User: The target is the YadA C-terminal domain-containing protein from Histophilus somni.

Target sequence: MVNKNYVDGRNNELRTQLNNTDRNLRAGIAGANAAAGLTSVSMPGKSMLAISAAGYGGENAMAIGYSRMSDNGKIMLKFQGNRNSQGKMAGSVSIGYQW

Starting binder: DPNEDFGRSFLRKAERMTRILDENPDDVVPTNITWIGDDVTVVVPPDATPAQRRVANMVAEVVRQ

Predicted complex (target, then binder):
């Protein structure tokens, strides 16, 4: 037999888990927005160091990026890493080709 | 210094990736390599050839190191 105190305890645990997950996901969205805001190098043979910050739903994040374009202008490498207000990190590397 | 070691490691990785691309110019395709924690995902165009996939994976392997 399940009593009310047991059910209330399970409901409170679920609400805490939902709130924690919500904050982590919002912080992750802030991280993705910060990464999306990074600028990229626009000239062949050059490199760019960039920084970006973003907020989402009360959470925030910062991203740092590095991009380099090849001497012939056809290839670009872009690196980024971000850290959000929940202490989580993510990153990416992109290769672009243009003709 | 740990911050200096990270910086030198990052620059070495960037140079290795650049060299792979410069040495394989005909097999370069748009590529995204994303990591969250220990999970690394590599995305290339669906019609990438085996040679193009190999170059993308060589770059991704540098990320894993």
């Amino acid at each position: 037999m399940v009593n009310k105190n047991y059910v209330d305890g399970r409901n409170n645990e679920l609400r805490t888990q939902l709130n924690n997950t919500d904050r982590n996901l919002r912080a992750g969205i802030a991280g993705a927005n910060a990464a999306a805001g990074l600028t990229s190098v626009s000239m062949p043979g050059k490199s760019m160091l960039a920084i970006s910050a973003a907020g989402y739903g009360g959470e925030n994040a910062m991203a740092i990026g590095y991009s380099r374009m090849s001497d012939n202008g056809k290839i670009m490498l872009k690196f980024q890493g971000n850290r959000n207000s929940q202490g989580k990190m993510a990153g990416s590397v992109s290769i672009g080709y243009q003709w | 210094d740990p911050n200096e070691d990270f910086g030198r490691s990052f620059l070495r990785k960037a140079e290795r990736m650049t060299r792979i691309l410069d040495e394989n110019p005909d097999d370069v395709v748009p590529t995204n390599i994303t990591w969250i924690g220990d999970d690394v995902t590599v995305v290339v165009p669906p019609d990438a050839t085996p040679a193009q996939r190999r170059v993308a994976n060589m770059v991704a392997e540098v990320v894993r190191q």

Advisor: All structures and effects here come from computation, not from experiment.

User: What is the expected binding outcome of W35F, in the binder's first strand?

Advisor: Probably diminished binding. The side chain stays aromatic but shrinks. Neither version docks reliably, so contacts cannot explain the drop, and the starting binder remains the baseline.

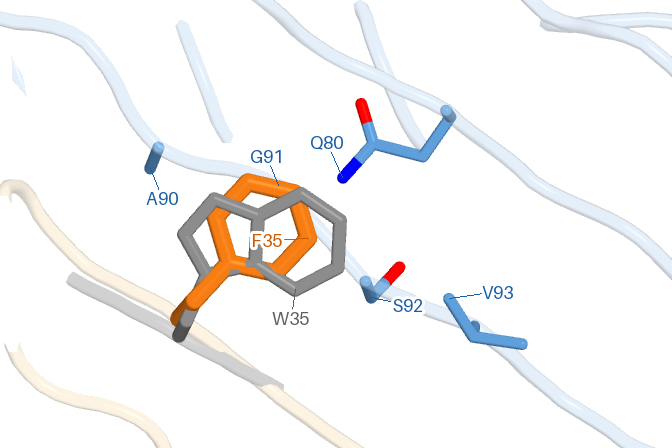
W35F near target A90, G91 and S92, with the old side chain in gray, the new one in orange and target residues in blue. Dashes in these pictures mark polar contacts in a single prediction; the description keeps to bonds found in a majority of the models.

User: Is L21W, in the first helix, expected to increase affinity?

Advisor: No, a decrease is expected, and the mutation is dropped. Tryptophan is much bulkier than leucine, but without a dependable pose for either, crowding is only a guess.

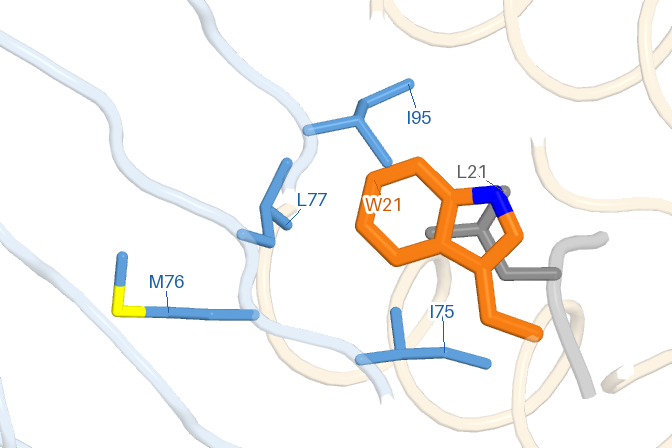
L21W with target I75, L77 and I95.

User: Would A14I, in the same helix, count as affinity-maturing?

Advisor: No, predicted affinity stays about flat, and the baseline keeps A14. The binder's placement is uncertain before and after, so this says little about the room available there.

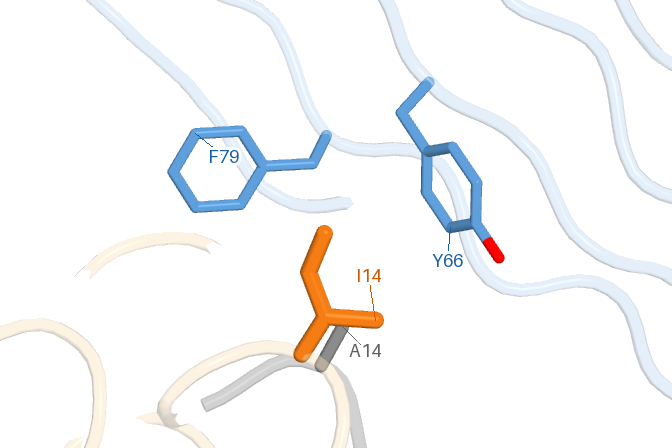
A14I with target Y66 and F79.

User: In which direction does W35P push binding?

Advisor: Downward, by prediction, so it is set aside. Proline lacks the backbone NH used in strand pairing, which may matter, though there is still no trustworthy complex to inspect.

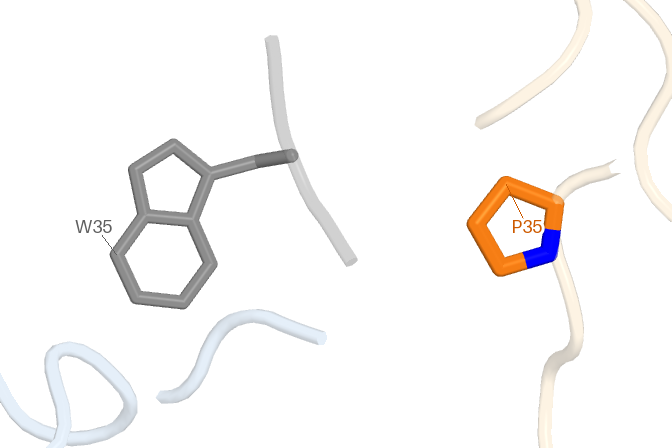
W35P, with the old binder laid onto the new pose and no target residue close enough to draw.

User: Is complex formation favored or disfavored by M17I, in the first helix?

Advisor: Strongly favored in the prediction. A well-defined pose emerges, with binder I17 packed against target L77 and F79. A compact, branched hydrocarbon plausibly fits this greasy patch on the target's strands better than flexible methionine does. This design becomes the baseline.

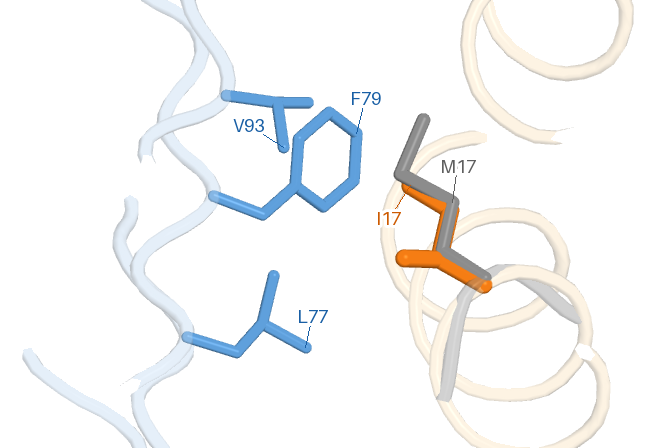
M17I with target L77, F79 and V93, the old binder laid onto the new pose.

User: Do N3I, L21M, T31D and G37A together cost us any binding?

Advisor: Yes, a large loss is predicted, and the pose becomes unreliable. In the baseline's first helix, N3 grazes target R83 and L21 rests on target L77 and I95. Binder T31, in the first strand, packs on I95 and pairs with its backbone, while loop residue G37 makes a backbone hydrogen bond to target M89.

Aspartate is a poor strand former and an awkward neighbor for I95, and alanine restricts a loop more than glycine. Either could contribute, but no single mutation can be blamed. None is kept.

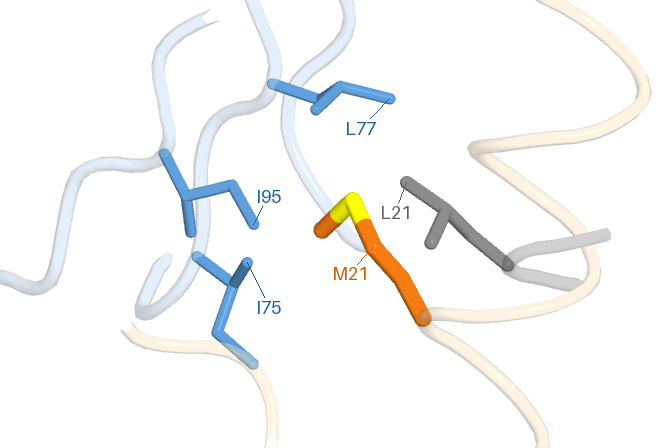
L21M with target I75, L77 and I95.

User: What binding outcome is expected from T18D, in the first helix?

Advisor: Probably improved binding. Binder T18 hydrogen-bonds to target Y66 and packs on R68. D18 keeps both interactions, adds packing on Y66 and forms a salt bridge with R68. Pairing a negative charge with that arginine is the likely benefit. Further along the helix, F6 gains contact with target R83 and F10 with target G81. T18D joins the baseline.

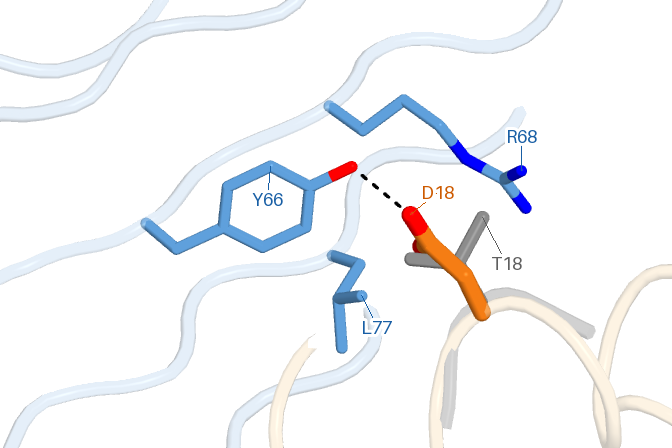
T18D with target Y66, R68 and L77.

User: Is P2D, at the start of that helix, expected to raise affinity?

Advisor: No, essentially no change is expected. Binder P2 only brushes target R83, and D2 makes no lasting contact with the target. An acid merely near an arginine apparently earns nothing, so P2 stays.

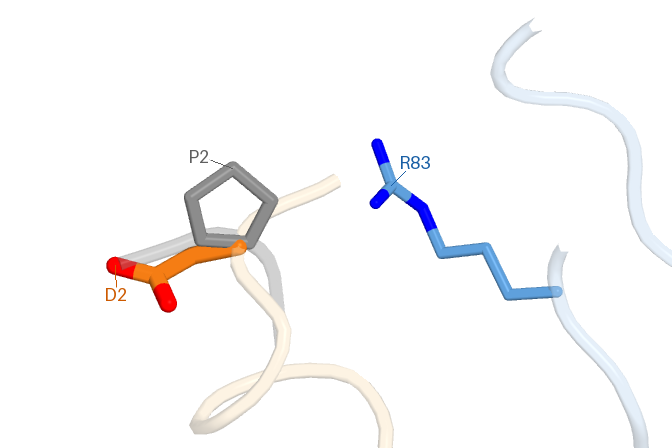
P2D with target R83.

User: Would A14L mature affinity?

Advisor: No, it sharply erodes predicted affinity and is discarded. Like alanine, L14 packs on target Y66 and F79, but its helix neighbors suffer. F10 loses target G81, L11 loses target L49, and D18 no longer packs on R68, although T34 picks up target S92.

The larger side chain may prop the helix away from the target. A14I could have escaped a similar penalty because that binder had no settled fit to disturb.

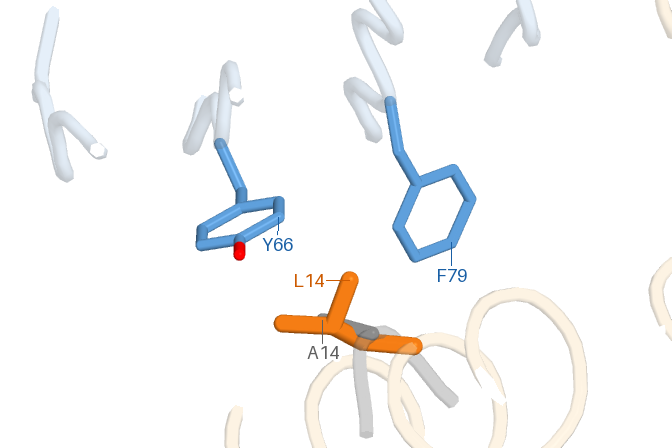
A14L with target Y66 and F79.

User: Which way does I17R push binding?

Advisor: Steeply downward, in the model. Binder I17 sits on target L77 and F79, whereas with R17 no convincing pose remains. A long, charged side chain probably cannot be accommodated on that nonpolar patch. The baseline keeps I17.

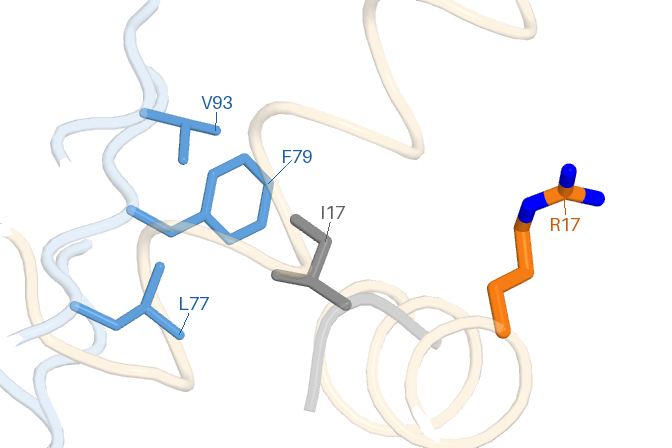
I17R with target L77, F79 and V93, the variant laid onto the earlier design's pose.

User: Does F10L, in the first helix, favor or disfavor complex formation?

Advisor: It is predicted to disfavor it heavily. Binder F10 lies across target I64, G65, Y66, F79, Q80 and G81. Leucine retains I64, F79 and Q80 but misses Y66 and the glycines. Binder F6 also loses target R83 and V59 loses target V93, while V28 and T34 gain target I75 and S92.

Glycines leave a shallow hollow on a sheet, and a flat ring probably covers it better than leucine can. F10 stays.

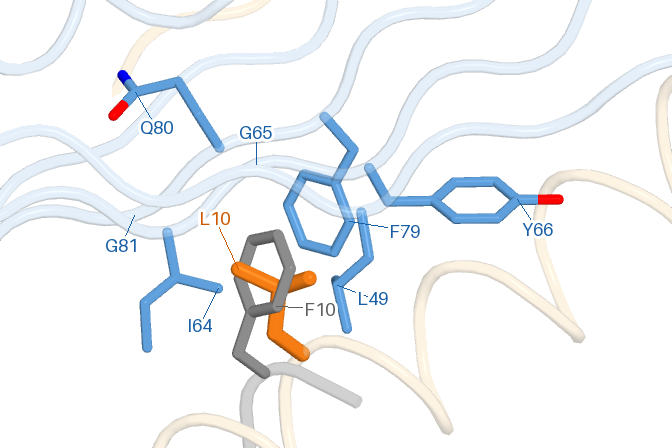
F10L with target I64, G65, Y66, F79, Q80 and G81.

User: Does combining V28I, W35F, I36D and M58E cost anything in binding?

Advisor: No, it gains predicted binding, and all four enter the baseline. Loop residue V28 packs on target I95, whereas I28 only skims I75 and I95. F35 does what W35 does, packing on target F79, A90, G91 and S92 and hydrogen-bonding to the G91 backbone. Beside it, position 36 lightly touches target M89 and A90 as either residue. Position 58, in the second helix, has no persistent target contact either way, and binder G37 loses its backbone bond to M89.

These contacts do not explain the gain, and no one mutation can take credit. W35F alone fares worse in the starting binder, so its effect may depend on context.

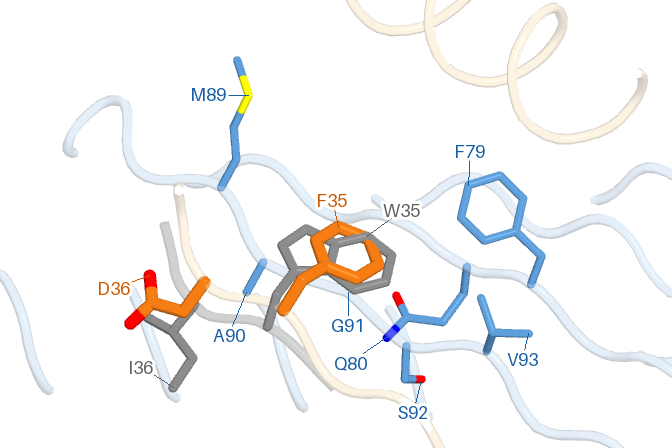
W35F and I36D with target F79, M89, A90, G91 and S92.

User: What is the expected outcome of A14L on this baseline?

Advisor: Probably much diminished binding again, so A14 stays. L14 still meets target Y66 and F79, while binder L11 again loses target L49 and D18 its packing on target R68. The repeated pattern supports the idea that the docked helix has little room here.

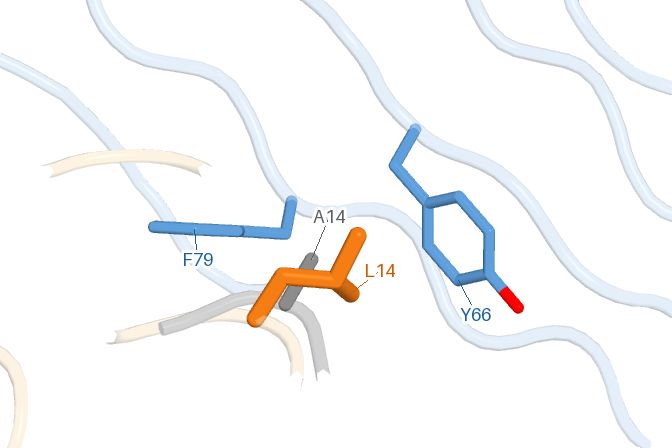
A14L with target Y66 and F79.

User: Is N32E, in the first strand, expected to increase affinity?

Advisor: No, it is expected to stay about the same. Binder N32 makes glancing contact with target V93 and S94, and E32 with V93 alone. The new charge finds no partner, and this side chain seems to contribute little. The baseline is unchanged.

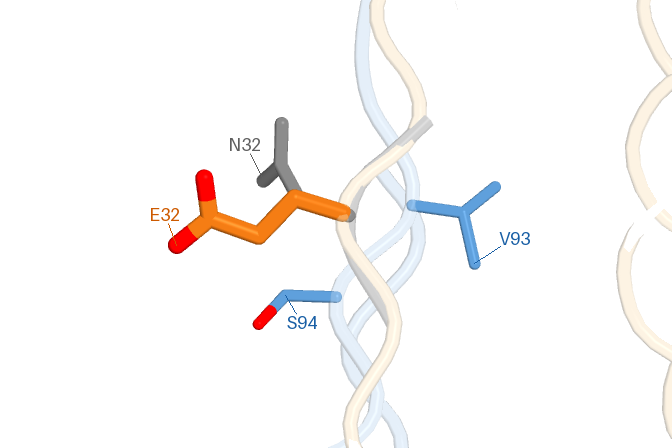
N32E with target V93 and S94.

User: Would F10W be an affinity-maturing change?

Advisor: No, predicted affinity falls steeply, and F10 is retained. Tryptophan keeps target I64, G65, Y66, F79 and Q80 and reaches L49, but gives up G81. Binder F6 loses target R83, and L11 loses L49. The bigger ring may displace its neighbors. Together with F10L, this suggests a site that suits phenylalanine in both size and shape.

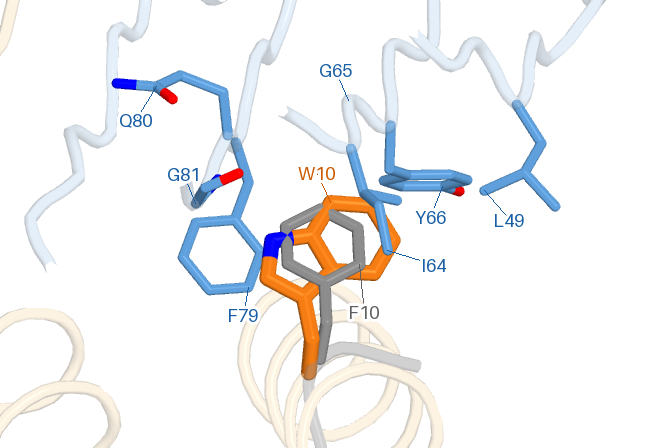
F10W with target L49, I64, G65, Y66, F79 and Q80.

User: In which direction does F35L push binding?

Advisor: Downward, according to the prediction, and it is not adopted. Binder L35 keeps the backbone hydrogen bond and packing with target G91, but loses F79, A90 and S92. Binder V63 also loses F79. A ring seems better able to span the small residues here and reach F79.

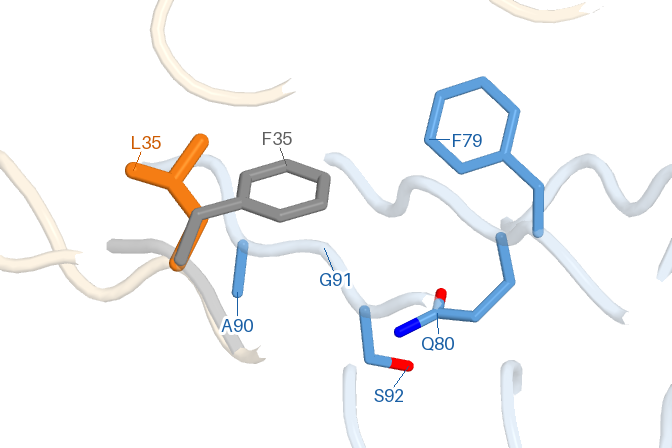
F35L with target F79, A90, G91 and S92.

User: Which design is best overall, and what does this target want from a binder?

Advisor: The best carries M17I, T18D, V28I, W35F, I36D and M58E. It is predicted to bind far better than the start, with a confidently modelled interface.

Its sequence: DPNEDFGRSFLRKAERIDRILDENPDDIVPTNITFDGDDVTVVVPPDATPAQRRVANEVAEVVRQ

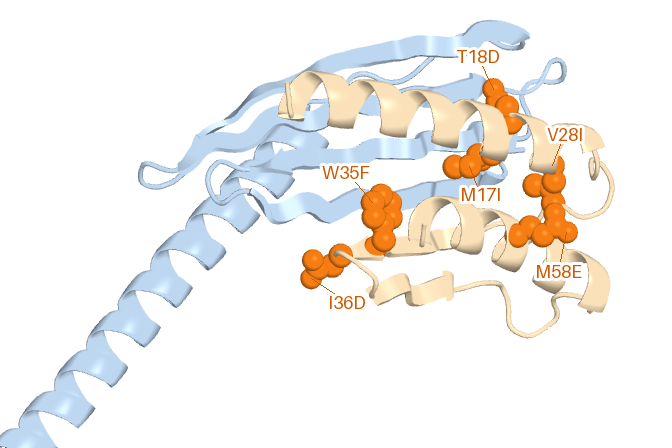
The final complex, with the target in pale blue, the binder in pale orange and side chains that differ from the start as orange spheres.

The predictions favor a helix lying on the target's sheet, with a binder strand paired alongside. On the helix, they favor phenylalanine at 10 over target G65 and G81, a small alanine at 14 against Y66 and F79, and isoleucine at 17 on L77 and F79. Binder F6, L11 and L21 extend this nonpolar face. Aspartate is favored at 18, where it engages target Y66 and R68, and binder D22 also forms a salt bridge with R68.

On the strand, binder T31, I33 and F35 make backbone hydrogen bonds to target I95, V93 and G91, with an aromatic ring preferred to leucine at 35. From the second helix, V59 and V63 pack on target V93 and F79, though neither is tested by mutation.

The predictions disfavor leucine or tryptophan at 10, leucine at 14, arginine at 17 and, less certainly, tryptophan at 21 or proline at 35. Acids at the peripheral positions 2 and 32 bring no expected gain, so added charge looks most useful where it directly meets a partner.